Nanobody substitutions against the Fe-S cluster assembly protein HesB

The site on HesB, an iron-sulfur cluster assembly protein from Bacilli, posed a mixed chemical problem. Its strands presented leucine, isoleucine and valine side chains alongside polar backbone groups, while the neighbouring loops were acidic. A binder had to cover the nonpolar surface without stranding hydrogen-bonding groups or crowding like charges. All structures and binding effects described here were predicted computationally, not measured.

Target sequence: MNITNEAIDFMKDALVEEEIKSVRICTEAGCCGPTLGLIVAAPEATDDVKDFNGLTFAVANDAEAMAENVTLDVESTEDGVSLVLRGLQQTC

Starting nanobody, 114 residues: QVQLQESGGGLVQAGGSLRLSCAASGSTISNLDVGWYRQAPGKQREFVAISSVNFTLYAGSVKGRFTISRDNAKNTVYLQMNSLEPEDTAVYYCNVDFRGRDYWGQGTQVTVSA

The predicted pose of the binder on its target:
């Protein structure tokens, strides 16, 4: 799983007042089957952990395959800036 | 100008449920991140959840109990709060960042009694 510099900065700003500076990437149930969800939580023992300038990302073991070619990025439009998961495969 | 109106707060006993609403006007929110935050008296504002375009982000303390959802036809975001605890007592605010500005609602009070 990849994370752009813009997404790192966005996440640091969103979590500026949080005590936990780590995000787990997990599988979640979606309307079209399993998808990825993010949770502000400490890494678990089996997670694939990477640190990005004081922001820790932990990919849960059951999410590794789905996240393999996924990038957490920021999309800028005239209306604002939004987080997006690029390359996320969905069956719908 | 974006305006946000929270509703659905109230007094509930521990273990109870509430559903908060955040109705937006002045812009559509279908392509925007919409967040929920809360602030208890004497504490800093705390992140609760963000609904993004194709994923959600939850605080660890609420994962599995709270569910964020959208109704784009009504330009509204919801926060379903289940298994409420006294520690969830706070004023809950919704938030959007639109064209570089943060917009906040007035807040809705949630009080969870033991």
């Amino acid at each position: 799983m990849n994370i752009t510099n813009e997404a790192i900065d966005f996440m640091k700003d969103a979590l500026v007042e949080e005590e936990i500076k780590s995000v787990r990437i997990c599988t979640e149930a979606g309307c079209c089957g399993p998808t990825l969800g993010l949770i502000v939580a400490a890494p678990e023992a089996t997670d694939d952990v990477k640190d990005f300038n004081g922001l820790t990302f932990a990919v849960a073991n059951d999410a590794e395959a789905m996240a393999e070619n996924v990038t957490l990025d920021v999309e800028s439009t005239e209306d604002g800036v939004s987080l997006v998961l690029r390359g996320l495969q969905q069956t719908c | 100008q974006v305006q946000l109106q929270e509703s659905g707060g109230g007094l509930v006993q521990a273990g109870g449920s509430l559903r908060l609403s955040c109705a937006a006007s002045g812009s559509t929110i279908s392509n925007l991140d919409v967040g929920w935050y809360r602030q208890a008296p004497g504490k800093q504002r705390e992140f609760v959840a963000i609904s993004s375009v194709n994923f959600t982000l939850y605080a660890g303390s609420v994962k599995g109990r709270f569910t964020i959802s959208r109704d784009n036809a009504k330009n509204t975001v919801y926060l379903q709060m289940n298994s409420l605890e006294p520690e969830d007592t706070a004023v809950y605010y919704c938030n959007v960042d639109f064209r570089g500005r943060d917009y906040w609602g007035q807040g809705t009070q949630v009080t969870v009694s033991a």

Numbering runs sequentially along each chain, without an antibody scheme, and every substitution was in the binder. At the start, the binder's CDR2 loop hydrogen-bonded to the target backbone at L38, V40, L83 and L85. Its CDR1 touched target D79 and S82, and its CDR3 also met D79. Each variant was built on the running best and compared with it, beginning with this design.

The first variant combined N31->M, F55->K and L57->I, and the modelled interface deteriorated sharply. No reliable binding arrangement emerged. Binder F55 had rested against target L38, L72, L83, V84 and L85, so burying a charged lysine there was a plausible cause, although the other substitutions could have contributed.

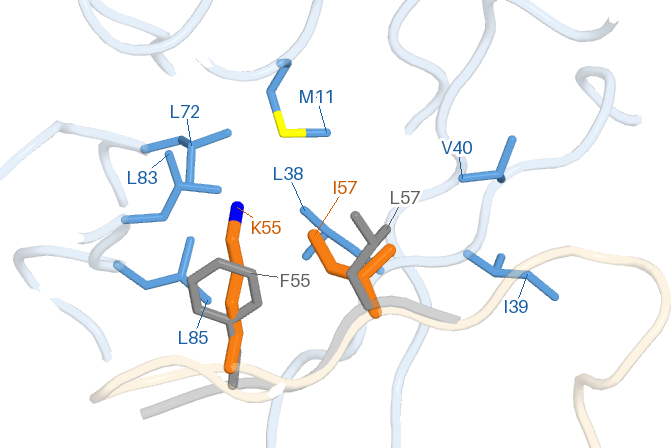
F55->K and L57->I overlaid on the starting pose near target L38, V40 and L83, with old side chains gray, new ones orange and target residues blue. In every panel, a dashed line is a polar contact in that particular model; the text goes by what most predictions agree on, which may be fewer bonds.

With N31->I, L57->K and Y58->T, the modelled interface also deteriorated greatly, and the binder's placement was uncertain. Binder L57 had lain against target M11, L38, I39 and V40. These side chains offered nothing to neutralize a lysine, which may explain part of the loss.

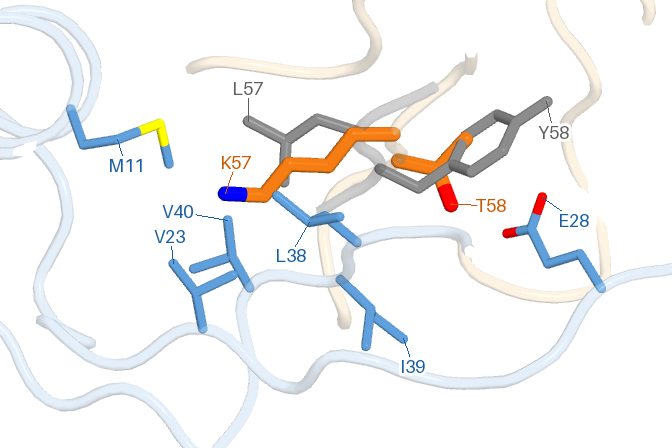
L57->K and Y58->T overlaid on the starting pose near target M11, L38, I39 and V40.

Y58->A with D97->Q left the modelled interface essentially unchanged. Alanine kept the backbone hydrogen bonds that tyrosine had made to target L38 and V40, suggesting that the ring was dispensable. In CDR3, position 97 only grazed target D79 before and after.

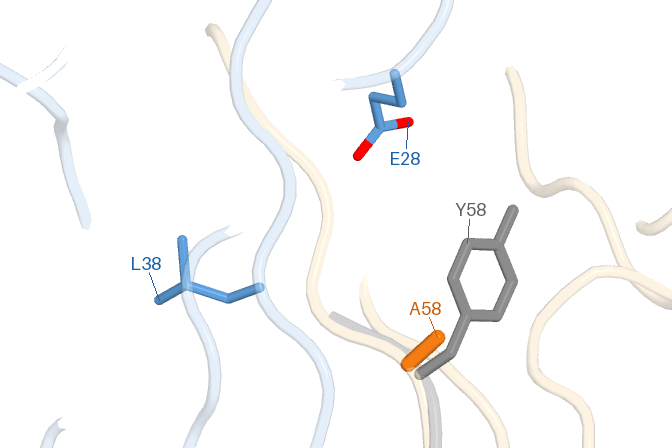
Y58->A beside target E28 and L38.

The modelled interface deteriorated under S52->V, L57->W and F98->Y. Valine replaced a hydrogen bond to the backbone of target L83 with nonpolar contact, while tyrosine, like phenylalanine, lay against target D79. Tryptophan retained the leucine's partners and also reached target A14, L15 and V23. Wider contact thus brought no net benefit, possibly because of crowding or the lost hydrogen bond.

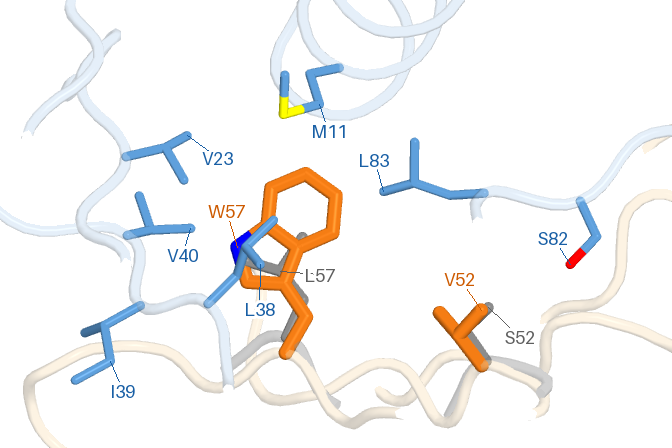
L57->W and S52->V among target M11, V23, L38 and L83.

A59->G made no appreciable difference to the modelled interface. Both residues only skimmed target I39 and V40, so the methyl group apparently contributed little. The salt bridge from binder K63 to target E28 disappeared without an evident net cost.

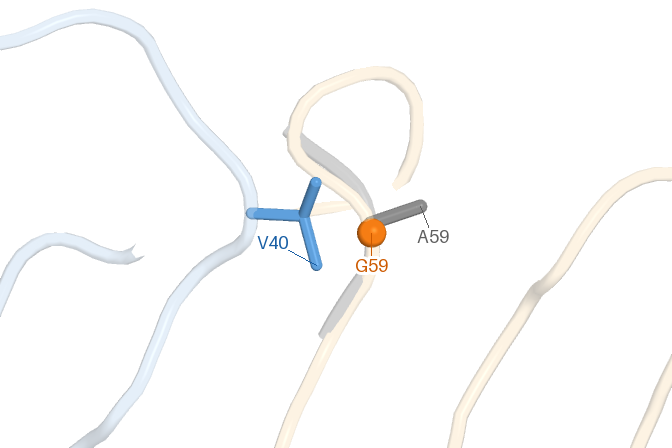
A59->G near target V40.

Pairing N54->D with L57->S caused the modelled interface to deteriorate severely, leaving no trustworthy pose. Binder N54 had hydrogen-bonded to the backbone of target L85, and aspartate lacks its amide donor. Serine, meanwhile, would cover little of the nonpolar surface that leucine had occupied. Either change could have been responsible.

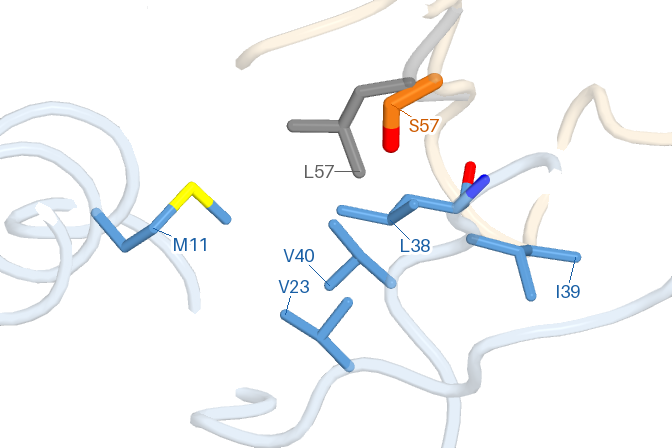
L57->S overlaid on the starting pose near target M11, L38 and V40.

T56->N was tried alone, and the modelled interface improved, making this the running best. Asparagine kept threonine's backbone hydrogen bond to target L38. Elsewhere, binder D33 lost a hydrogen bond to target S82, and binder F47 stopped packing against target E18. These contacts did not explain the gain.

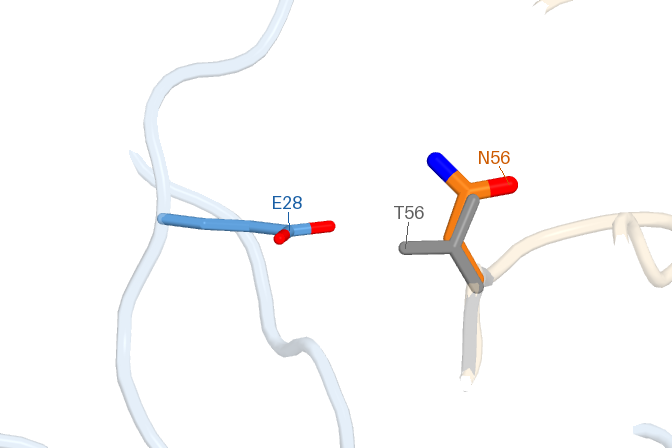
T56->N shown with target E28.

After V53->L and N54->Q, the modelled interface held about level. Leucine lay against target S82 and hydrogen-bonded to it through the backbone, where valine had made only marginal contact. Glutamine kept the bond to target L85 but shifted its packing to V84. Binder N31 gained contacts with target T77 and D79, while binder N56 lost its bond to target L38, so gains and losses may have cancelled.

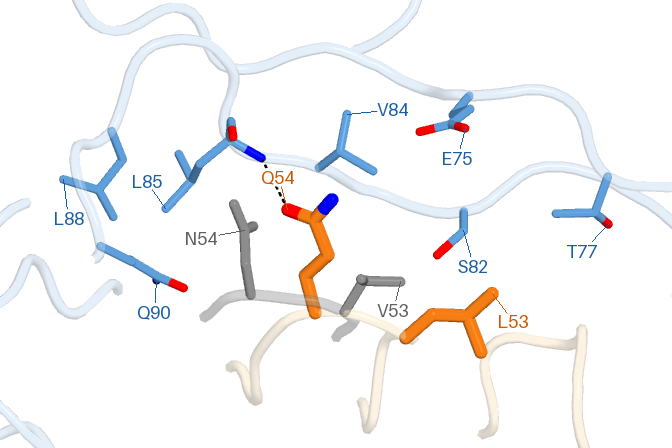
N54->Q and V53->L near target S82, V84 and L85.

D33->P on its own made the modelled interface deteriorate markedly. The CDR1 aspartate had touched target S82 and hydrogen-bonded to the backbone of L83. Proline reached target F10, V81 and S82 but could not supply that bond, and binder N56 also lost its bond to target L38. The new packing apparently did not compensate in this setting.

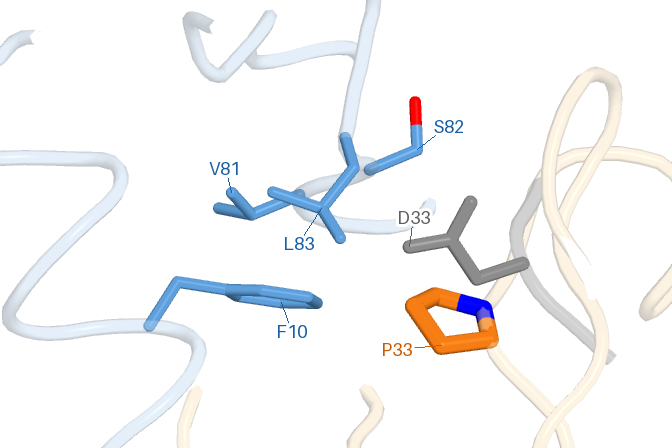
D33->P beside target F10, V81, S82 and L83.

When D33->V, N54->L and L57->I were combined, the modelled interface deteriorated steeply and the pose became unreliable. The first two removed polar side chains that had bonded to the target backbone at L83 and L85. The third moved a branch closer to the binder's backbone, which might have fitted poorly against target L38 and V40. Their effects could not be separated.

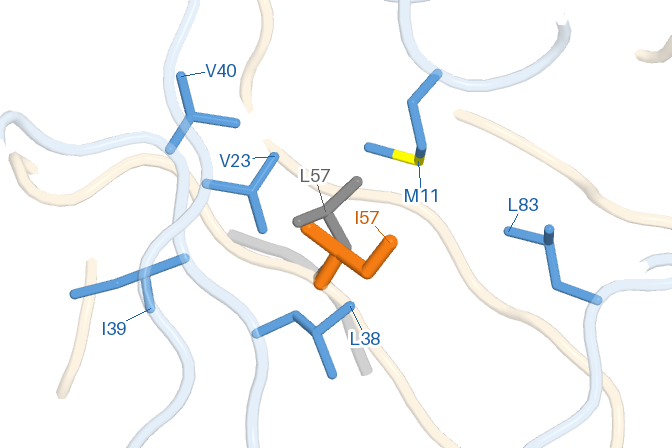
L57->I near target L38, I39 and V40.

N31->R, F55->W and Y58->H together brought a large deterioration in the modelled interface. Arginine formed a salt bridge with target E75, and histidine preserved the backbone bonds at position 58. Tryptophan gained a hydrogen bond to the backbone of target L83 but lost phenylalanine's contacts with L72 and V84. The larger ring may have seated poorly, and the new polar contacts did not rescue the variant.

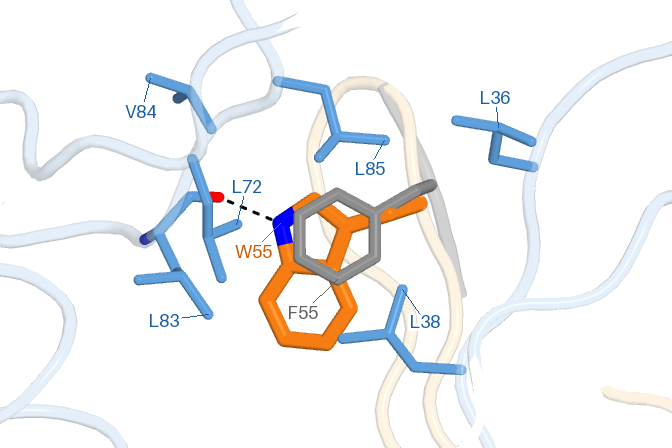
F55->W among target L38, L72, L83, V84 and L85.

With V53->I and Y58->I, the modelled interface improved, and both were carried into the running best. Binder I53 reached target E75, while binder I58 kept its backbone bonds and added packing against target I39. Binder F47 and L57 also regained contact with target E18 and M11, respectively. Isoleucine favors extended backbone conformations and could have suited this pairing with a target strand, but neither substitution was tested alone.

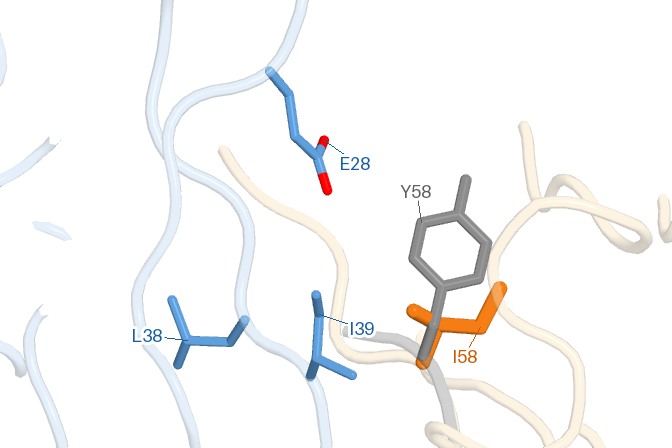
Y58->I beside target E28, L38 and I39.

D33->P was tried on this new background, and the modelled interface deteriorated sharply. This time there was no dependable pose to inspect. Losing the aspartate's hydrogen bond to target L83 remained a possible cause, with the surrounding residues perhaps unable to accommodate a rigid proline.

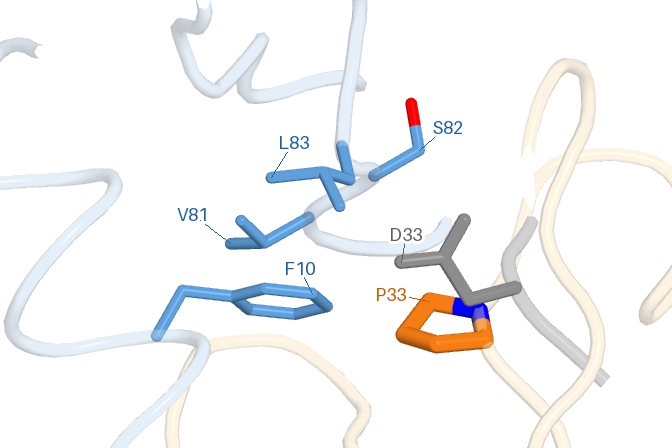
D33->P with target F10, V81, S82 and L83.

The modelled interface deteriorated heavily with L32->T and D33->S, and the binder could not be placed with confidence. Binder L32 had covered target D79, while binder D33 had met target S82 and L83. Shortening both side chains may have left CDR1 with too little reach.

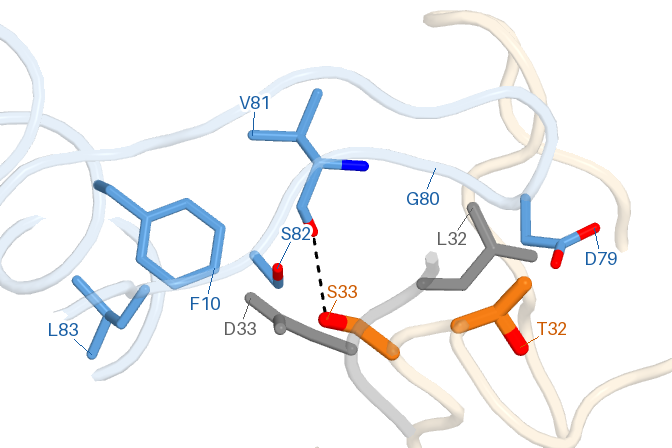
D33->S and L32->T near target D79, S82 and L83.

F98->W left the modelled interface much as it was. Both aromatic side chains rested against target D79, and the larger ring found no additional partner. This CDR3 position appeared to tolerate extra bulk without benefiting from it.

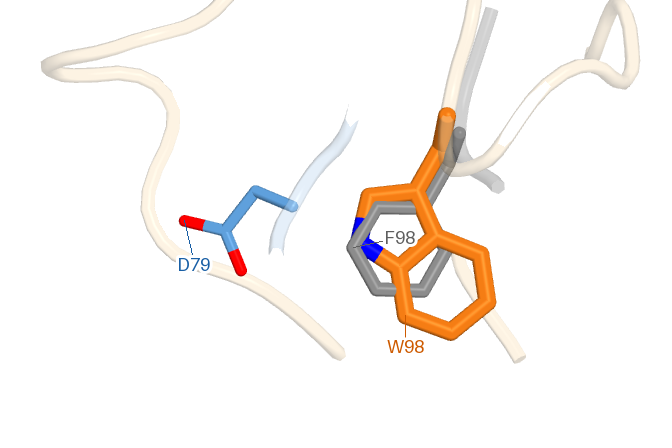
F98->W against target D79.

F55->Y, N56->V and I58->M produced a modelled interface that had deteriorated substantially. Tyrosine hydrogen-bonded to the target backbone at L36 and G37 but gave up contact with L72, L83 and V84. Valine lost the backbone bond to target L38, methionine lost the packing on target I39, and binder N54 let go of target L85. The hydroxyl may have drawn the ring away from its nonpolar partners, though all three changes could have disturbed CDR2.

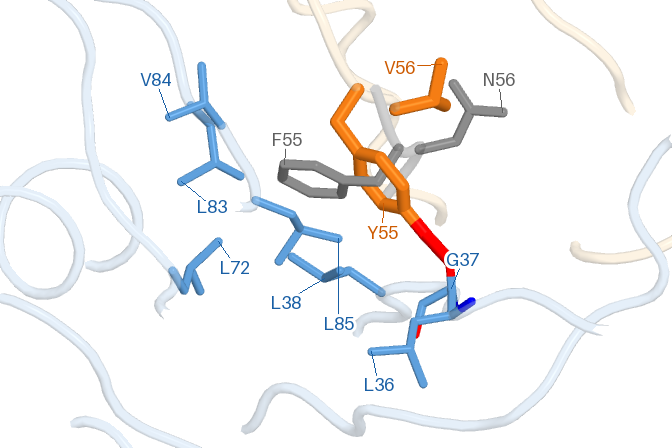
F55->Y and N56->V near target L36, G37, L38 and L83.

For L32->F with F55->L, the modelled interface was roughly unchanged. Phenylalanine at 32 gave up the packing on target D79 and only brushed V81 and S82. Leucine at 55 lost target L72 but retained L38, L83, V84 and L85, suggesting that this position did not require an aromatic ring.

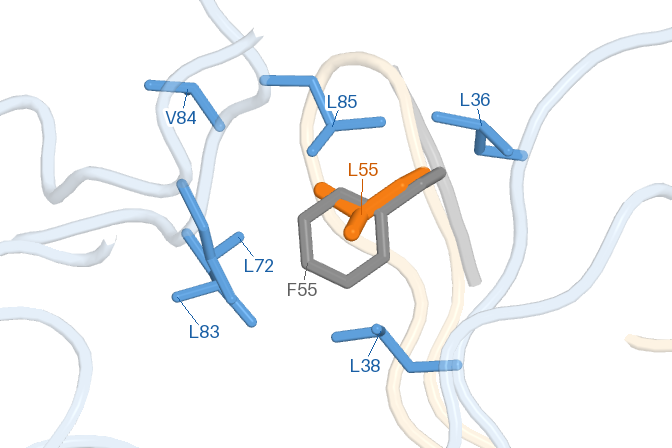
F55->L among target L38, L83, V84 and L85.

D33->P, S52->A and F55->V were introduced together, and the modelled interface improved, giving a new running best. Proline again exchanged the hydrogen bond to target L83 for packing on F10, V81 and S82. Alanine settled against target L83, which serine had by then only grazed, and valine kept target L38, L83 and L85 while giving up L72 and V84. Binder I53 gained a backbone hydrogen bond to target L83 and contact with V84.

Proline alone had been strongly unfavorable on this same background, so its effect evidently depended on one or both companions. The smaller CDR2 side chains may have let the loop approach the target strand, allowing binder I53 to bond to L83 in place of the aspartate. No variant isolated the contribution of alanine or valine.

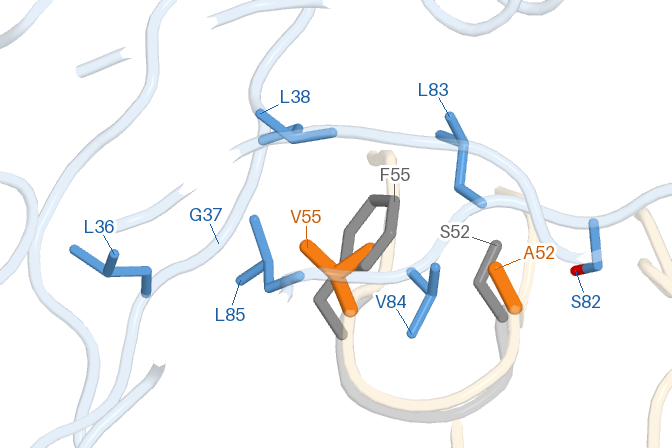
F55->V and S52->A near target L38, L83 and L85.

That variant was the best overall, carrying D33->P, S52->A, V53->I, F55->V, T56->N and Y58->I. Its modelled interface was greatly improved over the start and was predicted with confidence.

Final sequence: QVQLQESGGGLVQAGGSLRLSCAASGSTISNLPVGWYRQAPGKQREFVAISAINVNLIAGSVKGRFTISRDNAKNTVYLQMNSLEPEDTAVYYCNVDFRGRDYWGQGTQVTVSA

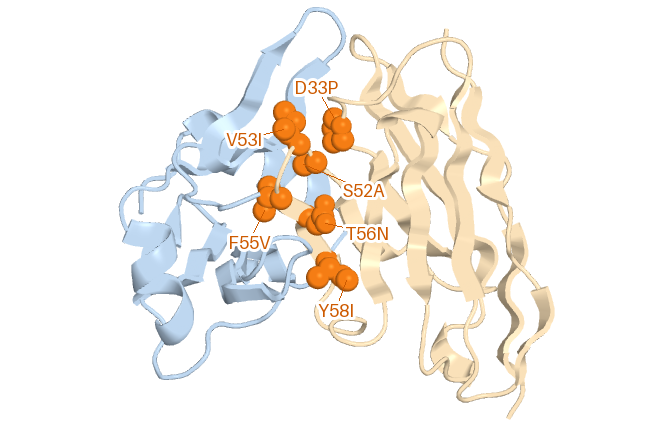
The final complex, with the target pale blue, the binder pale orange and side chains that differ from the start shown as orange spheres.

For this target, the predictions favored a CDR2 that paired with the backbone of both strands, binder 53 and 54 meeting target L83 and L85, and binder 56, 58 and framework 60 meeting target L38 and V40. The preferred side chains were asparagine at 54 and 56, isoleucine at 53 and 58, a nonpolar residue at 55 and leucine at 57. Proline at 33 was favored only alongside alanine at 52 and valine at 55; otherwise aspartate was preferred. Around this core, binder F47 covered target L15, E18 and V40, an aromatic residue at 98 rested on target D79, and binder R45, K63 and R99 paired with target E17, E28 and D79, although the value of those salt bridges was not established.

The predictions argued against lysine, tyrosine or tryptophan at 55 and against replacing L57, with the caution that these were always tested in combination. They also disfavored removing the hydrogen bond to target L83 without a replacement, and gave no support to adding bulk merely to touch more of the target.